The nanobody covers a surface of its target, a Nudix hydrolase domain-containing protein, where strands, loops and helices meet. The strands offer a hydrophobic patch and exposed backbone, with charged side chains nearby. The binder approaches mainly through its third complementarity-determining region (CDR3).

Target sequence: MGYIEDMRNLVGNHPLILIGSHAIILNEKNEILLQLRTDFKRWGIIGGALEYNETLENALNREVYEETGLIIKNPELFRTYSGSDFFQIYPNRDQVHGVLVVYICREFHGELVCDQTESKELRFFPLDELPSNLPPVIEKIITDFQQKQGNA

Starting nanobody sequence: EVQLVESGGGVVQPGRSLRLSCAASGFTFSSYAMHWVRQAPGKGLEWIGNIKRNGGTQYNPSLKSLVTISRDDSTNTLYLQMNSLRAEDTAIYYCAREAKAFNFYREIAYDSWGKGTLVTVSS

Predicted structure:
């Protein structure tokens, strides 16, 4: 039984502050790996919530493996995100204030495995040809990354 | 302050059509994807569909032929057109603003909901 489930059993729909580890995964062509979720057809970056007794990097590795089959190496901390833009109300009325810790991941191995029960598609996109159905904060995260890479 | 106000509900006969509106205020409406969701008596929430910032739509497959979602960014209004209404379409209909971020659950999150408008389809 995980942290989120335990807290919901204790406090119901009361807002929780949740911390997530998320990955900007780039291949050798400098293309970003995005995931299309099954129900709402939104592309996003790979990641998920920190659980009991995990470092942020352990959570990152776990989420990337679970969602993609990839094993990442040497992730580099890029930026953290928080604030009112990360407030979420889910259909069951659960409330979350999110804190996202975003890593850059350029070294990985393994073969992509798409778990069709959770993800409809995994795809690498050129950074100048991103899909139009990104959530606004994911767009901002990718834009921030591009701006940092473009500063010379 | 974010406000979403649904209107256009009421009692209608089966087979009729009905158009619901959602008036939005307190935010830049054109910057958000918007959703319609309903709740029939004694049932859980049922997602109807959404309309993205660029106007693209997605619908619940079981309702796809019966509903159309549109938006008018110049009047900050979201619409739901429902056709060939049936008794099982009796529900409270809500509009919801999609949250800017999600990924902690397997579902899209909202950051604001309206109070809903009741539609009763009475034979």
């Amino acid at each position: 039984m995980g942290y989120i489930e335990d807290m919901r059993n204790l406090v119901g729909n009361h807002p929780l502050i949740l911390i997530g580890s998320h990955a900007i995964i780039l291949n050798e062509k400098n293309e970003i790996l995005l995931q299309l979720r099954t129900d709402f057809k939104r592309w996003g970056i790979i990641g998920g919530a920190l659980e009991y007794n995990e470092t942020l990097e352990n959570a990152l590795n776990r989420e990337v493996y679970e969602e993609t089959g990839l094993i990442i190496k040497n992730p580099e901390l890029f930026r953290t995100y928080s604030g009112s833009d990360f407030f979420q109300i889910y259909p069951n009325r659960d409330q979350v204030h999110g804190v996202l810790v975003v890593y850059i991941c350029r070294e990985f191995h393994g073969e992509l495995v798409c778990d069709q029960t959770e993800s409809k598609e995994l795809r690498f996109f050129p950074l100048d040809e991103l899909p139009s159905n990104l959530p606004p904060v994911i767009e901002k995260i990718i834009t921030d990354f591009q701006q940092k890479q473009g500063n010379a | 302050e974010v406000q979403l106000v649904e209107s256009g509900g009421g009692v209608v006969q089966p087979g009729r059509s009905l158009r619901l509106s959602c008036a939005a205020s307190g935010f830049t409406f054109s910057s958000y994807a918007m959703h319609w969701v309903r709740q029939a008596p004694g049932k859980g929430l049922e997602w109807i569909g959404n309309i993205k910032r660029n106007g693209g739509t997605q619908y619940n497959p079981s309702l796809k032929s019966l509903v159309t979602i549109s938006r008018d960014d110049s009047t900050n209004t979201l619409y739901l057109q429902m056709n060939s209404l049936r008794a099982e379409d009796t529900a409270i209909y809500y509009c919801a603003r999609e949250a800017k971020a999600f990924n902690f659950y397997r579902e899209i999150a909202y950051d604001s909901w309206g109070k809903g408008t009741l539609v009763t389809v009475s034979s």

All structures and binding effects described here are computed, not measured. Residues are numbered sequentially along each chain, rather than by an antibody convention. Each round mutates the reference, meaning the best design so far, and is judged against it.

## Round 1: p.Arg106Pro

In the starting design, CDR3 residue Arg106 forms a salt bridge with target Glu118 but lies close to the like charge of target Arg37. Proline is predicted to stabilize the complex, and this variant becomes the reference.

The salt bridge is gone, while the backbone of Pro106 hydrogen bonds to target Arg37. Binder Gln58 and Asn103 gain hydrogen bonds to target Asp39 and Gln88, respectively, and binder Tyr110 stops packing against target Pro91. Less repulsion and a stiffer loop may together outweigh the lost ion pair.

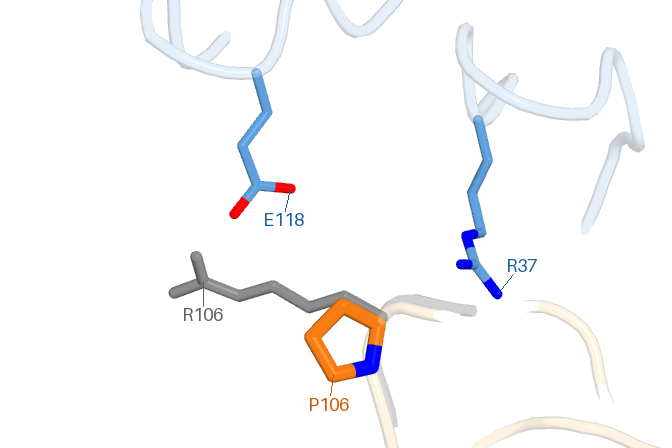
The p.Arg106Pro site, with the old side chain in gray, the new one in orange, and target Arg37 and Glu118 in blue. In every panel, a dashed line is a polar contact in that particular model; the description keeps to bonds found in a majority of the models.

## Round 2: p.Phe104Ile and p.Tyr110Ile

Both positions are in CDR3. Phe104 sits among target Leu18, Ile19, Gly20, Ala49, Val96, Gly98 and Leu100, while Tyr110 shares a backbone hydrogen bond with target Ile89. With two isoleucines, predicted binding is much weaker.

The variant cannot be placed reliably on the target. A smaller, branched side chain may fill the hydrophobic patch poorly, but the two mutations' effects cannot be separated.

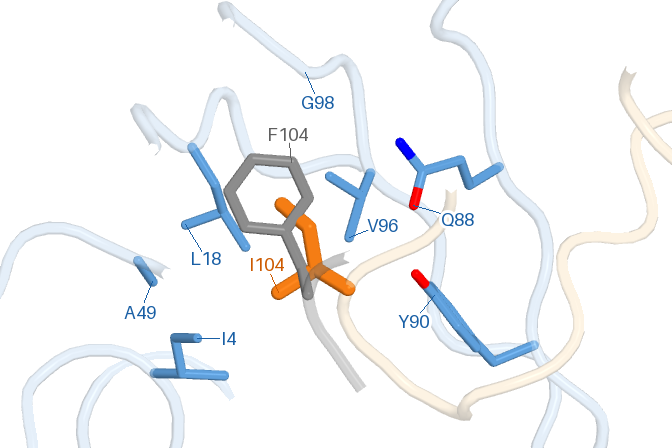
The p.Phe104Ile mutation laid onto the reference pose, near target Leu18, Ala49, Tyr90 and Val96.

## Round 3: p.Phe102Gln

Phe102 in CDR3 rests against target Arg42 and Pro135. Predicted affinity increases with glutamine, which is carried forward alongside Pro106.

Gln102 still touches target Pro135, and its backbone hydrogen bonds to target Arg37. Binder Ala101 gains contact with target Gln88, although other contacts lapse, including the bond from binder Gln58 to target Asp39. A flexible polar side chain may suit these arginine-bearing loops better than an aromatic ring.

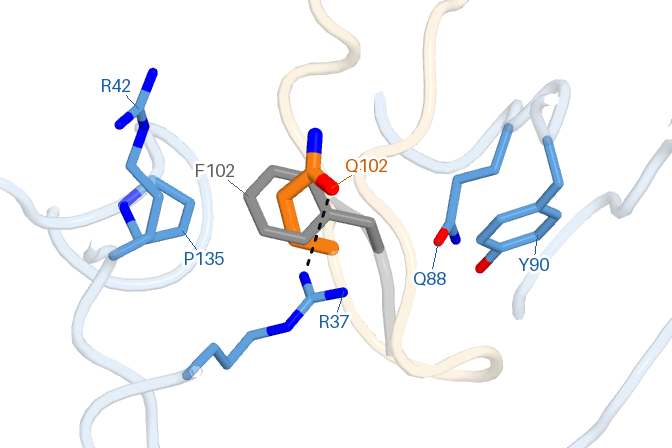
The p.Phe102Gln site with target Arg37, Arg42 and Pro135.

## Round 4: p.Ala101Lys and p.Tyr105Leu

Within CDR3, Ala101 fits against target Phe86, Gln88 and Val137. Binder Tyr105 contacts target Ile4 and Tyr90 and hydrogen bonds to target Arg8 and Asp94. The pair of mutations is expected to hurt badly and is dropped.

No dependable binding geometry emerges. Lysine could crowd the space around alanine, and leucine cannot make tyrosine's side-chain hydrogen bonds, so either or both may be responsible.

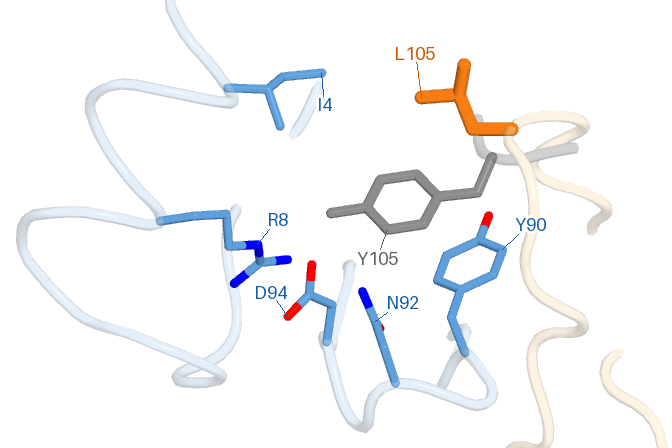
The p.Tyr105Leu mutation overlaid on the reference pose, beside target Ile4, Arg8, Tyr90 and Asp94.

## Round 5: p.Asp111Asn

Asp111 in CDR3 only grazes target Phe87 and Ile89. Exchanging its carboxylate for an amide is predicted to destabilize the complex severely.

Asn111 packs against target Phe87, which does not explain the loss. Aspartate may help shape the binder's own loop.

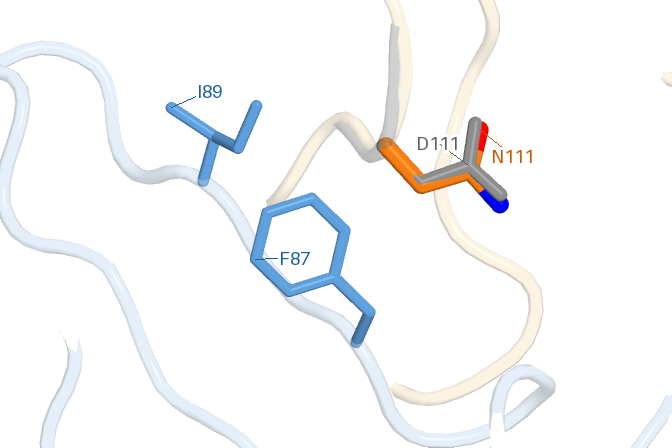
The p.Asp111Asn site with target Phe87 and Ile89.

## Round 6: p.Tyr110Asn

Binder Tyr110, whose backbone pairs with that of target Ile89, now changes alone to a small polar residue. Predicted affinity decreases sharply.

The resulting arrangement is too uncertain to assign contacts. Asparagine could in principle make the same backbone bond, so the tyrosine side chain probably contributes something more.

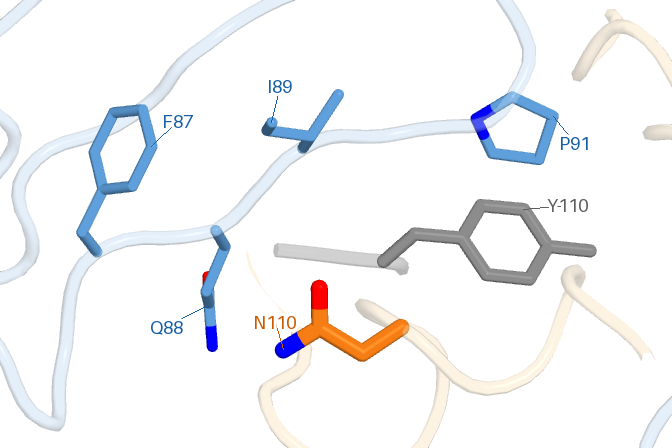
The p.Tyr110Asn site with target Phe87, Gln88, Ile89 and Pro91.

## Round 7: p.Glu98Phe

Near the start of CDR3, Glu98 forms a salt bridge with target Arg42. Phenylalanine makes predicted binding far weaker.

The model settles on no reliable complex. A bulky neutral ring cannot balance the arginine's charge, making the lost ion pair a likely cause.

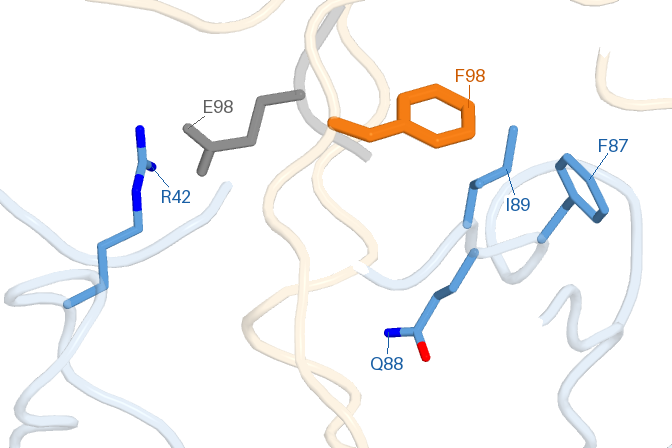
The p.Glu98Phe site with target Arg42, Phe87, Gln88 and Ile89.

## Round 8: p.Tyr110Phe

This mutation removes only the hydroxyl from binder Tyr110, the backbone partner of target Ile89. It is expected to hurt greatly.

The binder's placement is again uncertain. An aromatic ring alone appears insufficient, although the reference's contacts with the target reveal no role for the hydroxyl.

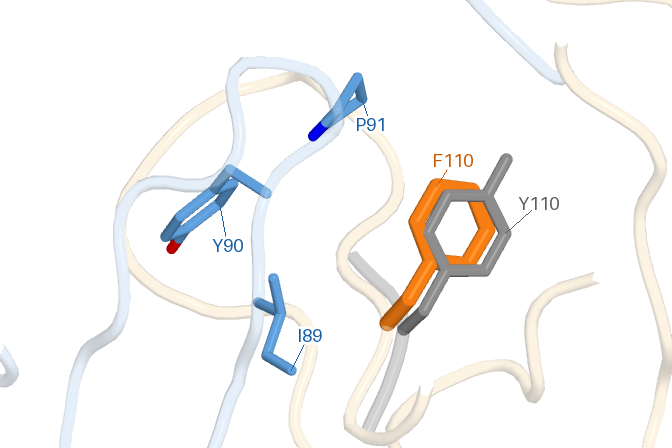
The p.Tyr110Phe site with target Ile89, Tyr90 and Pro91.

## Round 9: p.Ala109Gly and p.Tyr110Phe

The same phenylalanine is combined with glycine in place of CDR3 Ala109, which lies against target Gln88 and Tyr90. Predicted binding is much weaker than for the reference.

Gly109 merely brushes the target, Phe110 keeps the backbone bond to target Ile89, and framework Leu45 gains contact with target Arg93. Glycine may cost packing and rigidity, but its share is unclear because p.Tyr110Phe fares poorly alone.

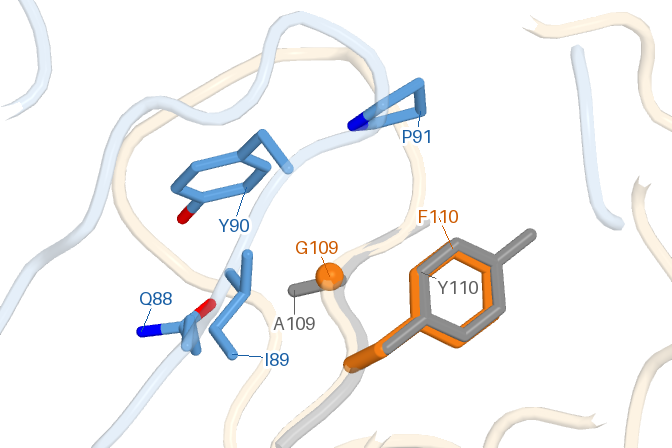
The p.Ala109Gly and p.Tyr110Phe sites with target Gln88, Ile89, Tyr90 and Pro91.

## Round 10: p.Arg53Lys

Arg53 in CDR2 forms a salt bridge with target Glu139 and a hydrogen bond to the backbone of target Leu134. With lysine, predicted affinity is essentially unchanged, so the reference stays.

Lys53 makes no persistent contact with the target. The arginine's interactions therefore seem to add little, perhaps because water competes for them.

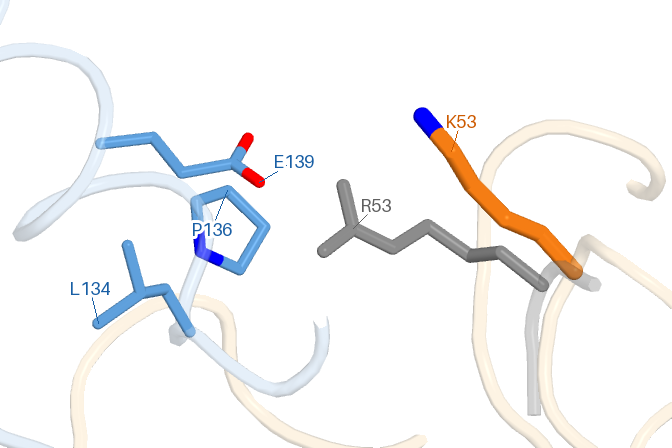
The p.Arg53Lys site with target Leu134, Pro136 and Glu139.

## Round 11: p.Glu107Asn

CDR3 residue Glu107 leans on target Pro91. The shorter, neutral asparagine is predicted to destabilize the complex.

Asn107 touches the same proline, so the contacts give no clear explanation. Glutamate's charge may be useful near a basic target residue such as Arg37.

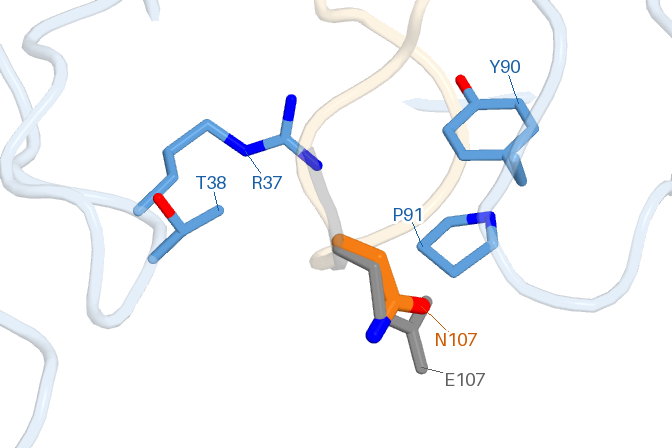
The p.Glu107Asn site with target Arg37, Thr38, Tyr90 and Pro91.

## Round 12: p.Tyr110Leu

An aliphatic side chain replaces binder Tyr110, opposite target Ile89. A large decrease in predicted affinity follows.

Leu110 retains the backbone bond, while framework Gln39 loses a hydrogen bond to target Arg93. With polar, aromatic and aliphatic replacements all faring poorly, tyrosine may specifically support the conformation of CDR3.

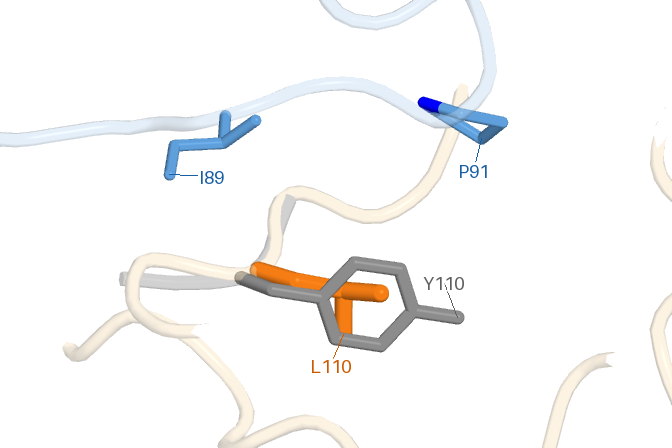
The p.Tyr110Leu site with target Ile89 and Pro91.

## Round 13: p.Tyr105Trp and p.Pro106Leu

Binder Tyr105 hydrogen bonds to target Arg8 and Asp94, and the backbone of neighboring Pro106 bonds to target Arg37. Together, the larger replacements are predicted to destabilize the complex greatly.

No trustworthy pose is available. Tryptophan lacks tyrosine's hydroxyl and leucine releases proline's backbone constraint, so either could disturb this stretch of CDR3.

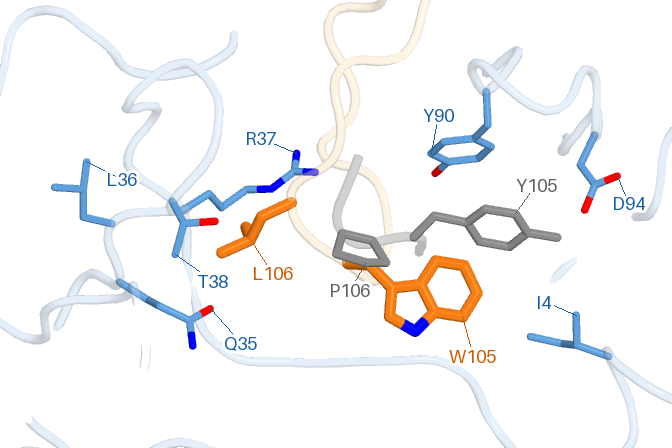
The p.Tyr105Trp and p.Pro106Leu mutations superimposed on the reference pose, near target Ile4, Arg37, Tyr90 and Asp94.

## Round 14: p.Glu98Asp

Aspartate keeps the charge with which binder Glu98 engages target Arg42, but is one methylene shorter. Predicted binding is far weaker.

The complex cannot be modelled with confidence. Taken with p.Glu98Phe, the result suggests that this position needs a carboxylate with glutamate's reach.

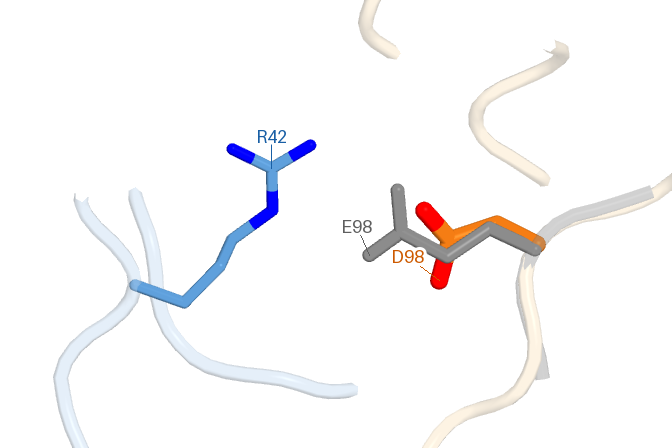
The p.Glu98Asp mutation laid onto the reference pose, beside target Arg42.

## Round 15: p.Asn50Met and p.Asn103Leu

Asn50 in CDR2 scarcely reaches target Arg42. Asn103 in CDR3 touches target Leu100 and hydrogen bonds through its backbone to target Gln88. The combination is expected to help, and both mutations enter the reference.

Met50 remains a marginal contact. Leu103 keeps the asparagine's contacts, adding packing against target Phe86 and a backbone hydrogen bond to target Tyr90. Binder Lys52 no longer sits close to the like-charged target Arg42, while binder Gln39 and Arg53 lose their links to target Arg93 and Glu139, respectively. Leucine's fit among nonpolar neighbors is a plausible reason for the gain, but neither mutation is tested alone.

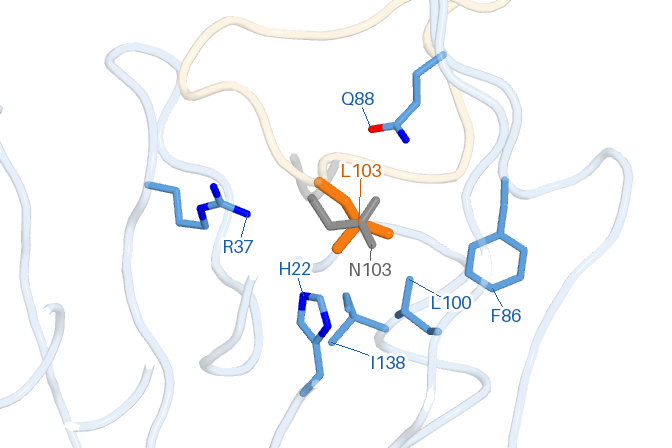
The p.Asn103Leu site with target His22, Phe86, Gln88 and Leu100.

## Round 16: p.Leu103Pro

Binder Leu103 contacts target Phe86 and Leu100, and its backbone bonds to target Gln88 and Tyr90. Predicted affinity decreases with proline, so leucine stays.

Pro103 trades these interactions for packing against target Tyr90. Nearby, binder Ala101 loses target Val137, and binder Gln102 shifts from target Pro135 to Gly44 and Ile45. Proline's short reach and missing amide hydrogen probably suit this position poorly.

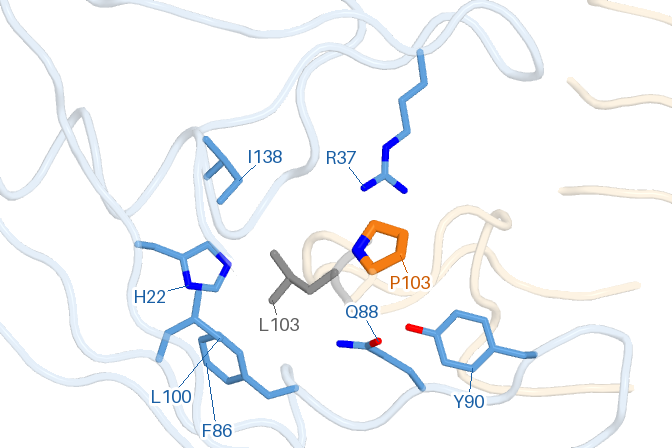
The p.Leu103Pro site with target Phe86, Gln88, Tyr90 and Leu100.

## The resulting design

The best design overall comes from round 15 and carries p.Asn50Met, p.Phe102Gln, p.Asn103Leu and p.Arg106Pro. Its predicted binding is much stronger than that of the starting nanobody, and its interface is modelled with confidence.

Final nanobody sequence: EVQLVESGGGVVQPGRSLRLSCAASGFTFSSYAMHWVRQAPGKGLEWIGMIKRNGGTQYNPSLKSLVTISRDDSTNTLYLQMNSLRAEDTAIYYCAREAKAQLFYPEIAYDSWGKGTLVTVSS

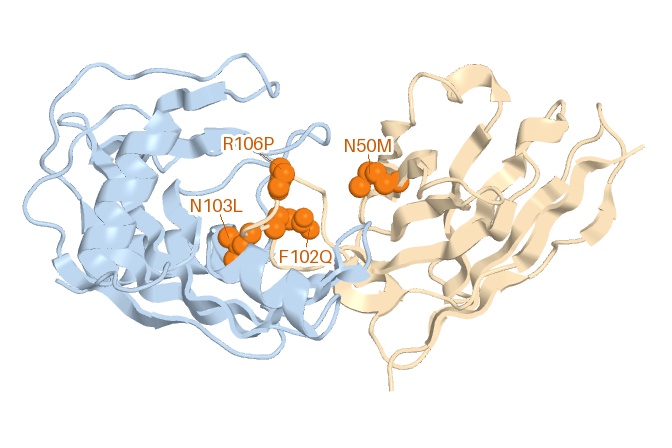
The whole final complex, with the target in pale blue, the binder in pale orange, and side chains that differ from the start as orange spheres.

The predictions favor a CDR3 with a hydrophobic center. Binder Phe104 covers the patch around target Leu18, Val96 and Leu100, and binder Leu103, introduced together with Met50, extends the packing to target Phe86. The binder's small Ala101 and Ala109 fit against target Gln88, while framework Leu45, Trp47 and Trp113 add nonpolar contacts.

Around this center, they favor precisely placed polar groups: binder Glu98 for target Arg42, binder Tyr105 for target Arg8 and Asp94, and backbone pairing between binder Tyr110 and target Ile89. Binder Lys100 also pairs with target Asp85, although it is never varied. Near the target's Arg37, glutamine is preferred to phenylalanine at binder position 102, and proline to arginine at 106.

The predictions argue against shortening or neutralizing binder Glu98, placing proline at 103, converting Glu107 or Asp111 to asparagine, or replacing Tyr110 even with phenylalanine. Visible contacts are an incomplete guide: the binder can give up the Arg53 salt bridge at little predicted cost, whereas Tyr110 and Asp111, whose side chains hardly engage the target, are best kept.